The target is the putative Se/S carrier protein-like domain-containing protein from Clostridium.

Target sequence, which may be one domain of the protein: METIYIITFHSANNSLLAYKLLKNCRLKVVMIQTPCRLSAGCARSIEVKEKDIDTAVSTIKENSLSIQGIYKKFINPNTRRYDYVEVYY

Starting nanobody, numbered sequentially along the chain: EVQLVESGGGLVQPGRSLTLSCAASGSSFNLNQMGWYRQAPGKQRELVAAILDEDAFYADSVKGRFTISRDNAKNSIYLQMNSLRPEDTALYYCARIKTPLSTKSYWGQGTQVTVSS

Predicted structure:
């Protein structure tokens, strides 16, 4: 079972730009609606598998794009729902 | 060896327009993945606009006012800046978009844009 990460951004425009940048680098990333637990508004985020998270984060930062947060996604065994823990890079 | 030379900056009043040019030299250099960046004094460099193959992207602060374009025949990219504001004052650079396998990008002197009344 491969760990899934969520990268959040300050705006939908920033997330789209980051998404296109990562796709241009041939990374397998998915644009998703930011989970409500991580955002109060309608926003977009990038879902990335563990094997690609280091490369994705470094690529975004090297191109002078800011990241709002990075989260590790898991299923909470008590609620059986997705939950998230912030990680730092 | 590849060189990127920015030009077209200047002092302009708010609301006016400028066009920046970035000429690339070097026979093996392509313009498929290019960006315009800017850095104001005391601030971090920020990506302002990018061309990624056929698509153009803009920072929130310039969307709707700036347009990036590419002319492969002249081996150049351009930044059309309309409705300029004092907060657009910065040193503007062009560069190739960095990839995970790329080494350090080369930054030239840039071209200064100053917007003041």
């Amino acid at each position: 079972m491969e760990t899934i990460y969520i990268i959040t951004f300050h705006s939908a425009n920033n997330s789209l730009l980051a998404y296109k940048l990562l796709k241009n680098c041939r990374l397998k990333v998915v644009m998703i609606q930011t989970p409500c637990r991580l955002s109060a508004g309608c926003a977009r985020s990038i879902e990335v598998k563990e094997k690609d998270i280091d490369t994705a984060v470094s690529t975004i930062k090297e191109n002078s794009l800011s990241i709002q947060g990075i989260y590790k996604k898991f299923i909470n065994p008590n609620t059986r729902r997705y939950d998230y823990v912030e990680v730092y890079y | 060896e590849v060189q990127l030379v920015e030009s077209g900056g200047g002092l302009v009043q708010p609301g006016r327009s400028l066009t920046l040019s970035c000429a690339a030299s070097g026979s093996s250099f392509n313009l498929n993945q290019m960006g315009w960046y800017r850095q104001a004094p005391g601030k971090q460099r920020e990506l302002v606009a990018a061309i990624l193959d056929e698509d153009a992207f803009y920072a929130d602060s310039v969307k709707g006012r700036f347009t990036i374009s590419r002319d492969n025949a002249k081996n150049s990219i351009y930044l059309q800046m309309n409705s300029l504001r004092p907060e657009d004052t910065a040193l503007y650079y062009c560069a190739r978009i960095k990839t995970p396998l790329s080494t350090k990008s080369y930054w030239g002197q840039g071209t200064q844009v100053t917007v003041s009344s």

All structures and changes in binding described here come from computational prediction, and none is measured.

The first design carries A59K, which is predicted to leave the nanobody a weaker binder than the starting sequence, our reference. In the binder's CDR2, A59 only grazes target N13, and with lysine there the complex cannot be modelled reliably. A long, charged side chain may fit poorly where a methyl group sits.

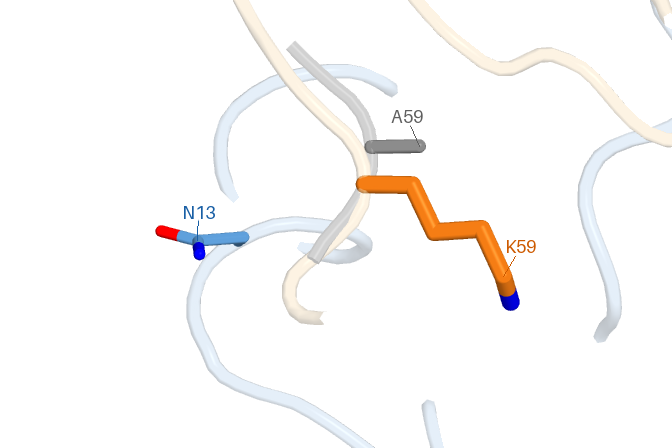
A59K is shown near target N13, with the old side chain in gray, the new one in orange and the target in blue. Each close-up shows one of several predicted models, with close polar atoms joined by dashes; some don't hold up in repeat predictions, and the text doesn't count them.

For binding to the target, Q33Y is predicted to be strongly detrimental. The reference's CDR1 glutamine forms a hydrogen bond to target N24, whereas the tyrosine variant has no dependable binding position. A rigid aromatic ring probably cannot reproduce the pairing of two amides.

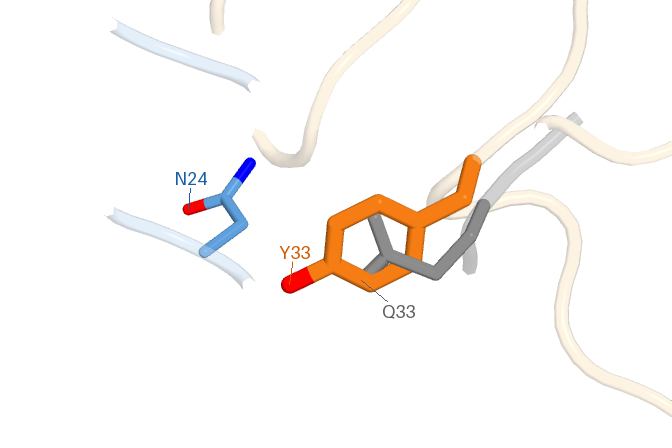
Q33Y is shown beside target N24.

There is reason to expect that L52P with F57N makes binding much weaker. In the reference's CDR2, L52 rests against target K20, and F57 covers target L16, L17 and K20. The variant cannot be placed with confidence. Proline may distort the loop, and asparagine offers little to two leucines, but the paired swaps do not reveal which matters more.

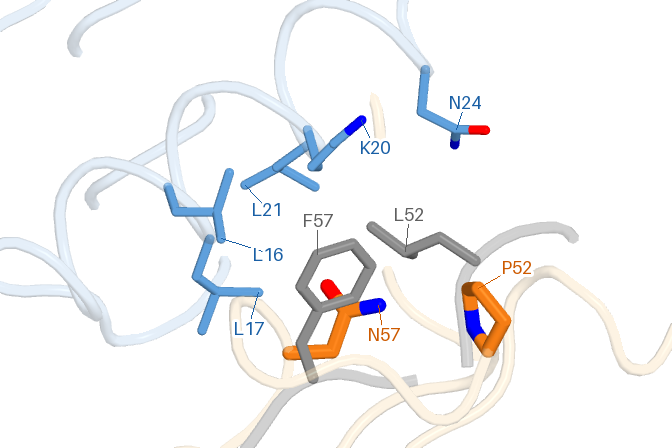
L52P and F57N are laid onto the reference pose beside target L16, L17, K20, L21 and N24.

Taken on its own, L52S appears to disfavor predicted binding heavily. Binder L52 lies against target K20, whose side chain is a hydrocarbon stalk with a charged tip, and no clear binding arrangement emerges with serine. The small, polar replacement is probably a poor cover for that stalk.

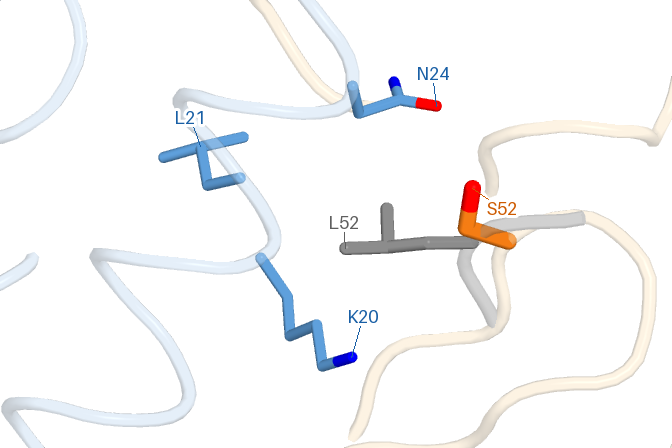
L52S is overlaid on the reference pose with target K20, L21 and N24.

A59Y is expected to leave the nanobody a weaker binder. The alanine's glancing contact with target N13 again gives way to an uncertain complex. Lysine and tyrosine differ in chemistry but are both large, so their shared outcome suggests that this binder position has little room.

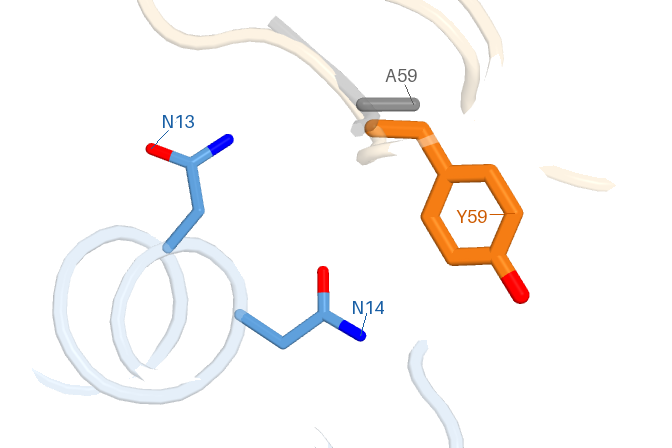
A59Y is shown near target N13 and N14.

For binding to the target, L52R with I97V is computed to be highly detrimental, and the variant's placement is unresolved. Arginine would put a positive charge where binder L52 meets target K20, inviting repulsion. In CDR3, valine shortens an isoleucine that already scarcely reaches target L21 and N63. Either swap could contribute.

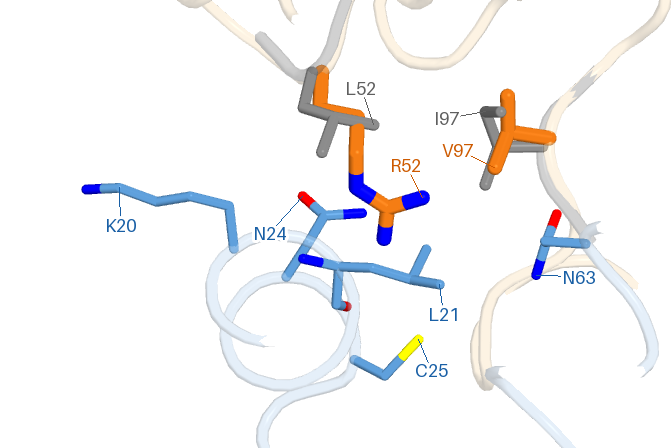
L52R and I97V are laid onto the reference pose with target K20, L21, N24, C25 and N63.

There is reason to expect that L52V with K104D makes binding weaker. Valine keeps the binder's position 52 nonpolar but has less reach toward target K20, while K104D reverses the charge of a CDR3 residue with no consistent target contact. Without a trustworthy model of the new complex, the loss cannot be assigned to either swap.

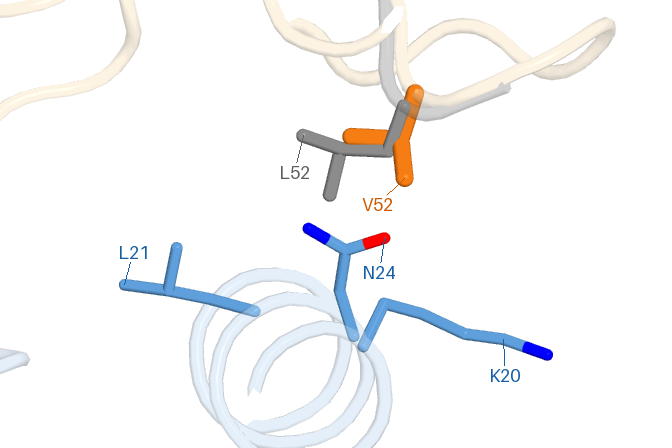
L52V is overlaid on the reference pose near target K20, L21 and N24.

Taken together, A56P and K104D appear to disfavor predicted binding. Neither binder residue, in CDR2 and CDR3 respectively, touches the target steadily, and the variant's position is uncertain, so contacts do not explain the result. K104D is common to this design and the previous one, which casts suspicion on it without isolating it.

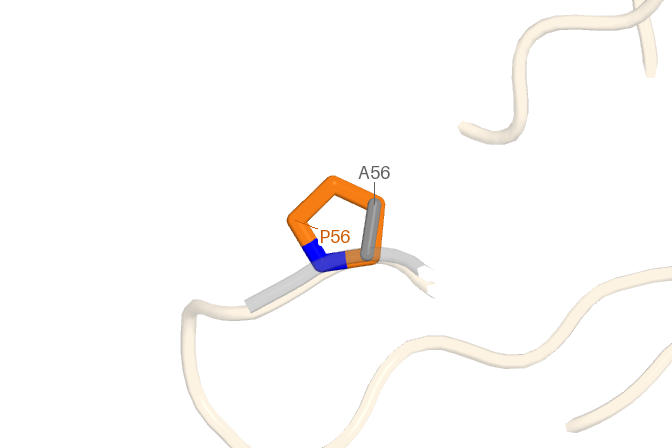
A56P is shown with no target residue close enough to draw.

L52W with Y58R is predicted to leave the nanobody a far weaker binder, with no well-defined complex. Tryptophan may be too bulky for the space that binder L52 occupies against target K20. Binder Y58, also in CDR2, bonds to target N13 through its backbone, which arginine could in principle do too, although the two effects are not separated here.

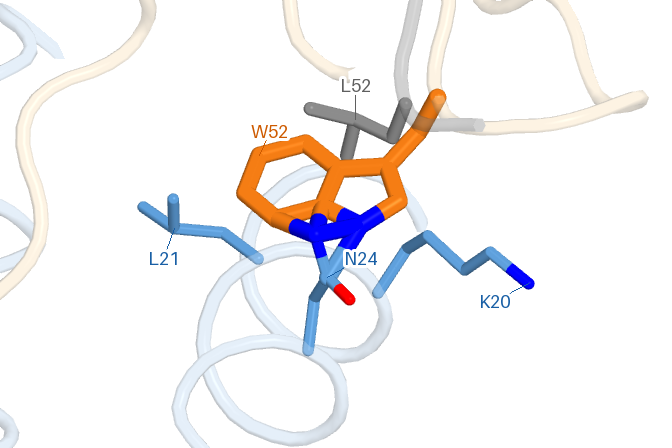
L52W is shown beside target K20, L21 and N24.

For binding to the target, Y58F is predicted to be about neutral, and the reference stands. The binder's backbone hydrogen bond to target N13 fades to a light touch, at no evident cost. The tyrosine hydroxyl, the only group removed, seems to contribute little.

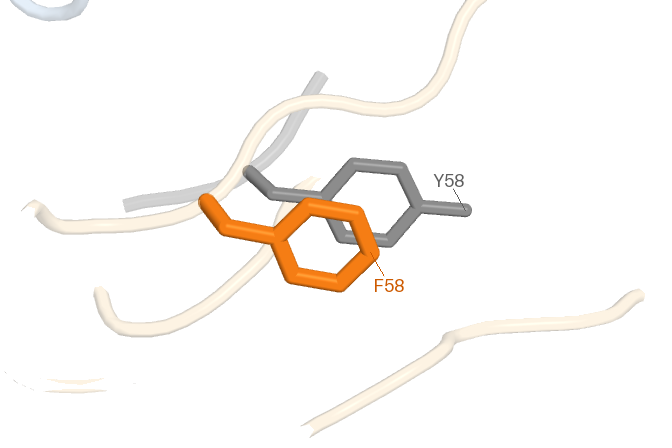
Y58F is shown with no target residue in drawing range.

There is reason to expect that Y58T with K98M makes binding neither much stronger nor much weaker, so neither swap is kept. Binder T58 retains the backbone hydrogen bond to target N13. In CDR3, M98 lies against target E62 and bonds through its backbone to target N63, just as lysine does, and framework R45 gains a hydrogen bond to target S64. Methionine resembles lysine in its long, unbranched shape, which may matter more here than charge.

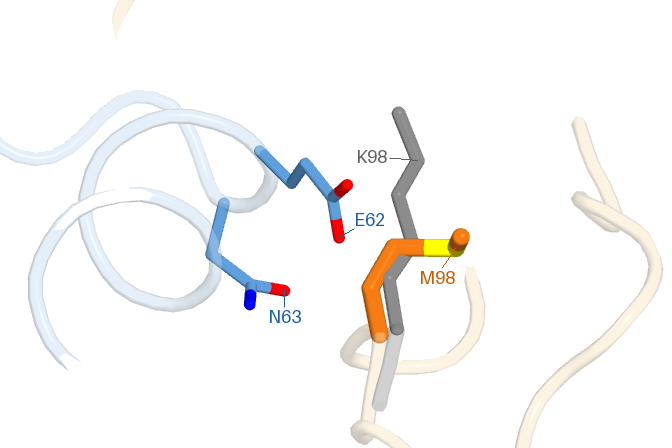
K98M is shown with target E62 and N63.

Taken on its own, Y58L appears to be roughly binding-neutral in the prediction and is not carried forward. Leucine makes the same backbone hydrogen bond to target N13 as tyrosine. A contact made by the main chain plausibly explains why this binder position accepts such different side chains.

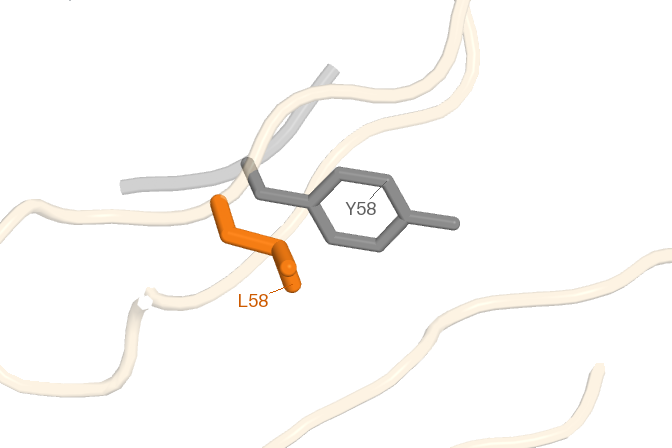
Y58L is shown without target residues, as none lies near enough.

K98N with T99Y is expected to leave the nanobody a weaker binder. In the reference's CDR3, K98 meets target E62 and N63, and T99 sits against target C25; the variant's contacts cannot be established. Asparagine may be too short to pack as lysine and methionine do, or tyrosine may crowd the threonine's site.

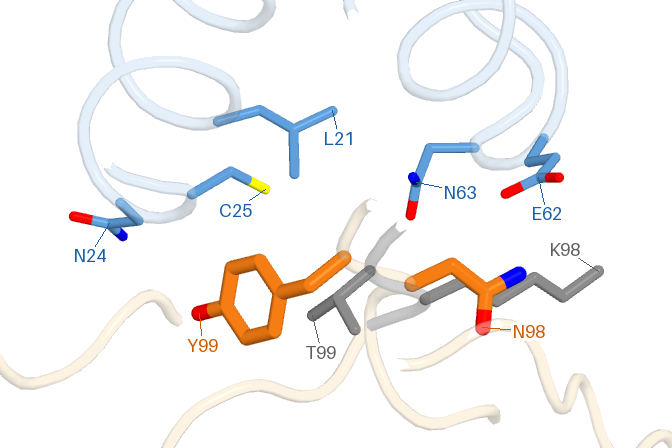
K98N and T99Y are shown with target L21, N24, C25, E62 and N63.

For binding to the target, Q33Y with Y58S is predicted to be detrimental. The original binder residues form hydrogen bonds to target N24 and N13 respectively, and the variant yields no reliable complex. Q33Y is the likelier cause, since it is harmful alone and position 58 tolerates several replacements.

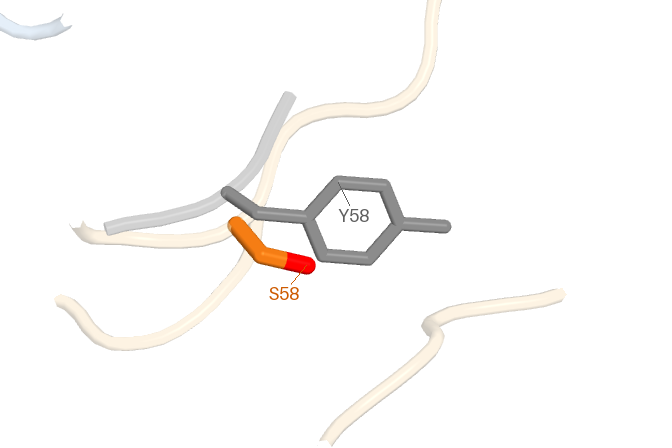
Y58S is shown with no target residue near enough to include.

There is reason to expect that I97L makes binding stronger, and this design becomes the reference. Where the CDR3 isoleucine only brushes target L21 and N63, leucine packs against both. The two are isomers, so the gain probably comes from shape: leucine branches one carbon farther from the backbone, placing its bulk farther out.

The surrounding contacts shift as well. Binder A50 and L52 now pack against target L17, and framework Y37 redirects its hydrogen bond with target N63 to that residue's backbone. Binder D60 loses its hydrogen bond to target S11, a loss that the closer nonpolar fit seems to outweigh.

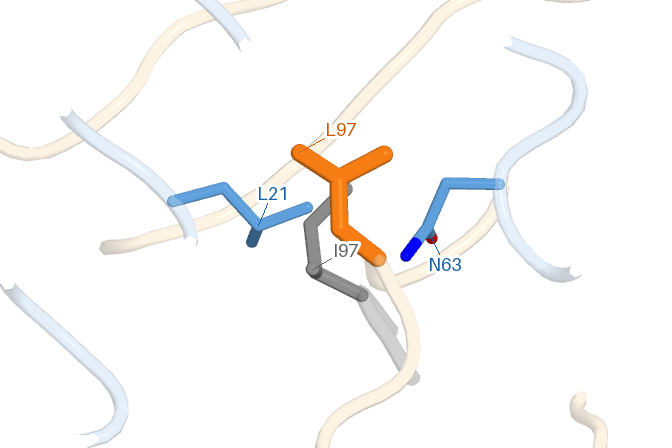
I97L is shown beside target L21 and N63.

Taken on its own, D53G appears to disfavor predicted binding relative to the I97L reference. There, D53 of CDR2 lies against target K20, forms a salt bridge with it and makes a hydrogen bond to target N24. Glycine holds none of these contacts, and the bond from binder Q33 to target N24 also disappears. The carboxylate seems well suited to a site offering both a positive charge and an amide donor.

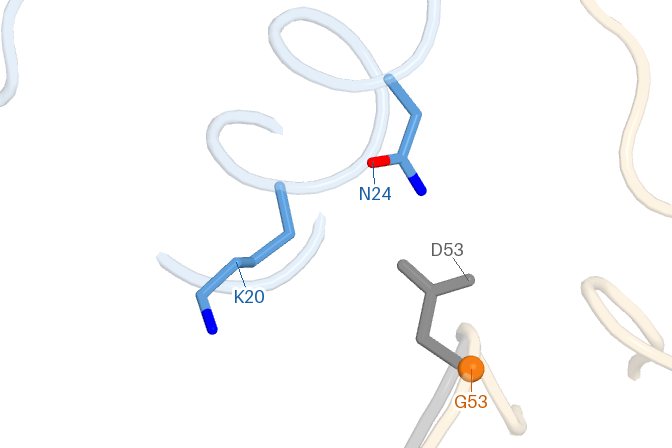
D53G is shown with target K20 and N24.

F57M with Y58W is predicted to leave the nanobody a weaker binder than the I97L reference. Binder M57 still reaches target L16, L17 and K20, and W58 makes a backbone hydrogen bond to target N13, which Y58 only skims in this reference. Elsewhere in the binder, A50 loses target L17, Q33 loses its bond to target N24, L52 gains contact with that same asparagine, and Y37 reverts to its earlier bond with target N63. Flexible methionine may seat the loop less well than a flat ring does, though an effect of the tryptophan cannot be excluded.

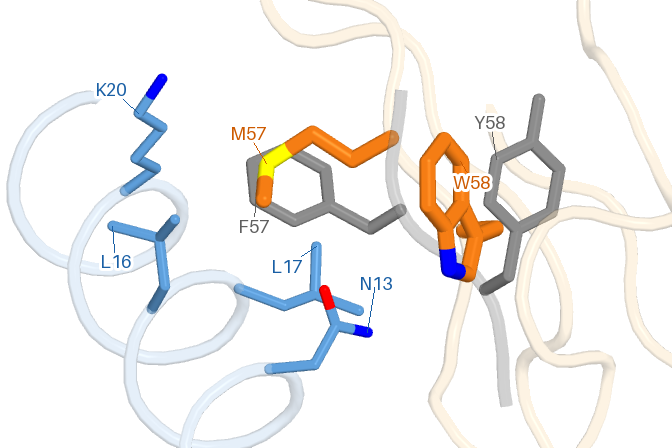
F57M and Y58W are shown with target N13, L16, L17 and K20.

For binding to the target, N32D with L52V is predicted to be highly beneficial, and both swaps join I97L in the new reference. Binder L52 contacts target L17, K20 and L21, and the smaller valine keeps the latter two. In CDR3, L101 gains packing against target C25, while binder Q33 loses its hydrogen bond to target N24. Position 32, in CDR1, has no lasting target contact as either residue.

These contacts do not fully explain so large a gain. Valine may let the loops settle differently, and aspartate may add long-range attraction to target lysines such as K20. Neither swap can take the credit alone, particularly as L52V accompanies a predicted loss when paired with K104D in the starting sequence.

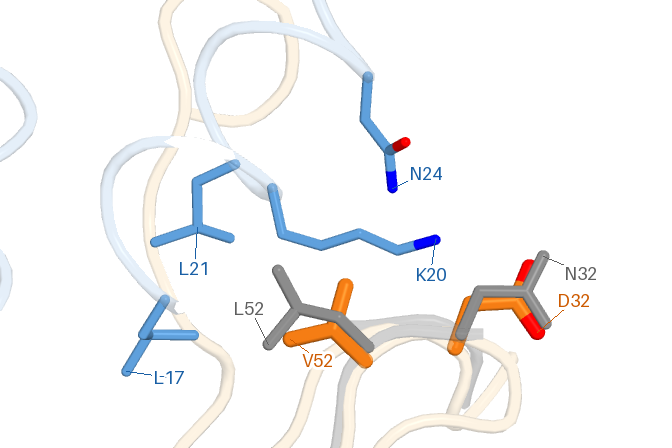
L52V and N32D are shown with target L17, K20, L21 and N24.

There is reason to expect that Q33Y, made in this new reference, makes binding much weaker. Binder Q33 now has only a faint contact with target L21, yet tyrosine again leaves the complex poorly defined. With no hydrogen bond to target N24 left to lose, the bulk of the ring becomes the more likely explanation.

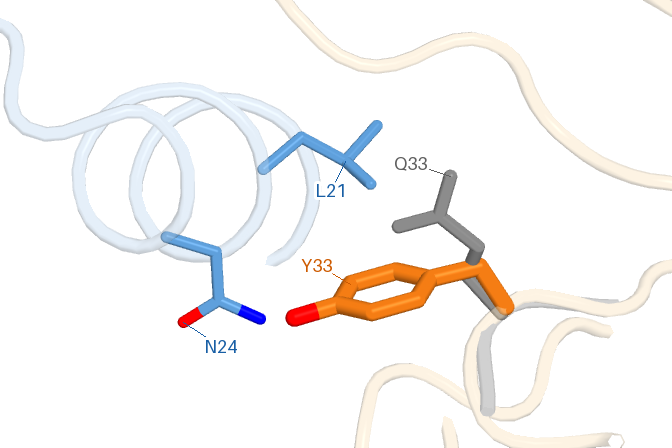
Q33Y is laid onto the reference pose near target L21 and N24.

The best design overall carries N32D, L52V and I97L. It is predicted to bind far better than the starting nanobody, with moderate confidence in the modelled interface.

Final sequence: EVQLVESGGGLVQPGRSLTLSCAASGSSFNLDQMGWYRQAPGKQRELVAAIVDEDAFYADSVKGRFTISRDNAKNSIYLQMNSLRPEDTALYYCARLKTPLSTKSYWGQGTQVTVSS

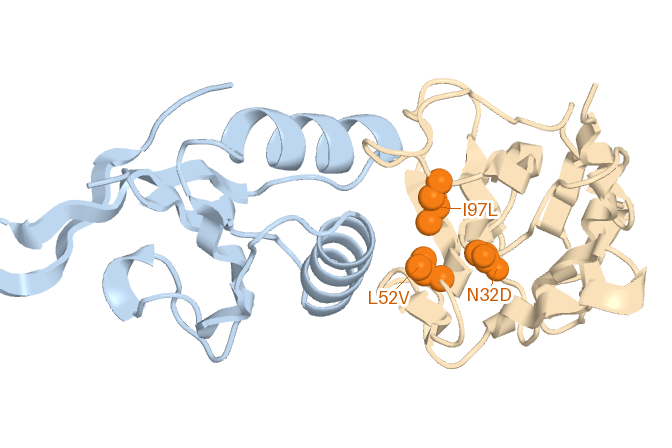
The whole final complex shows the target in pale blue and the binder in pale orange, with the side chains changed by N32D, L52V and I97L as orange spheres.

The predictions favor a binder that covers the target's helical L16, L17, K20 and L21 with closely fitting nonpolar side chains. On the binder, this means alanine at 50, phenylalanine at 57, leucine at 97 and a modest aliphatic residue at 52, where valine does best in the company of D32 and L97. Acidic residues complete this patch: binder D53 and D55 form salt bridges with target K20, and D53 also bonds to target N24. Alongside it, binder Y37 packs against target N63 and S64, and binder T99, P100 and L101 gather around target C25, with the proline also reaching target T55 and T59.

Binder positions 58 and 98 bond through their backbones to target N13 and N63 and allow some variety, though 98 may need a long side chain. The predictions argue against tyrosine at binder position 33, large residues at 59, serine at 52 and glycine at 53. On the less direct evidence of paired swaps, they also discourage proline, arginine or tryptophan at 52, removal of the ring at 57, tyrosine at 99, proline at 56 and aspartate at 104.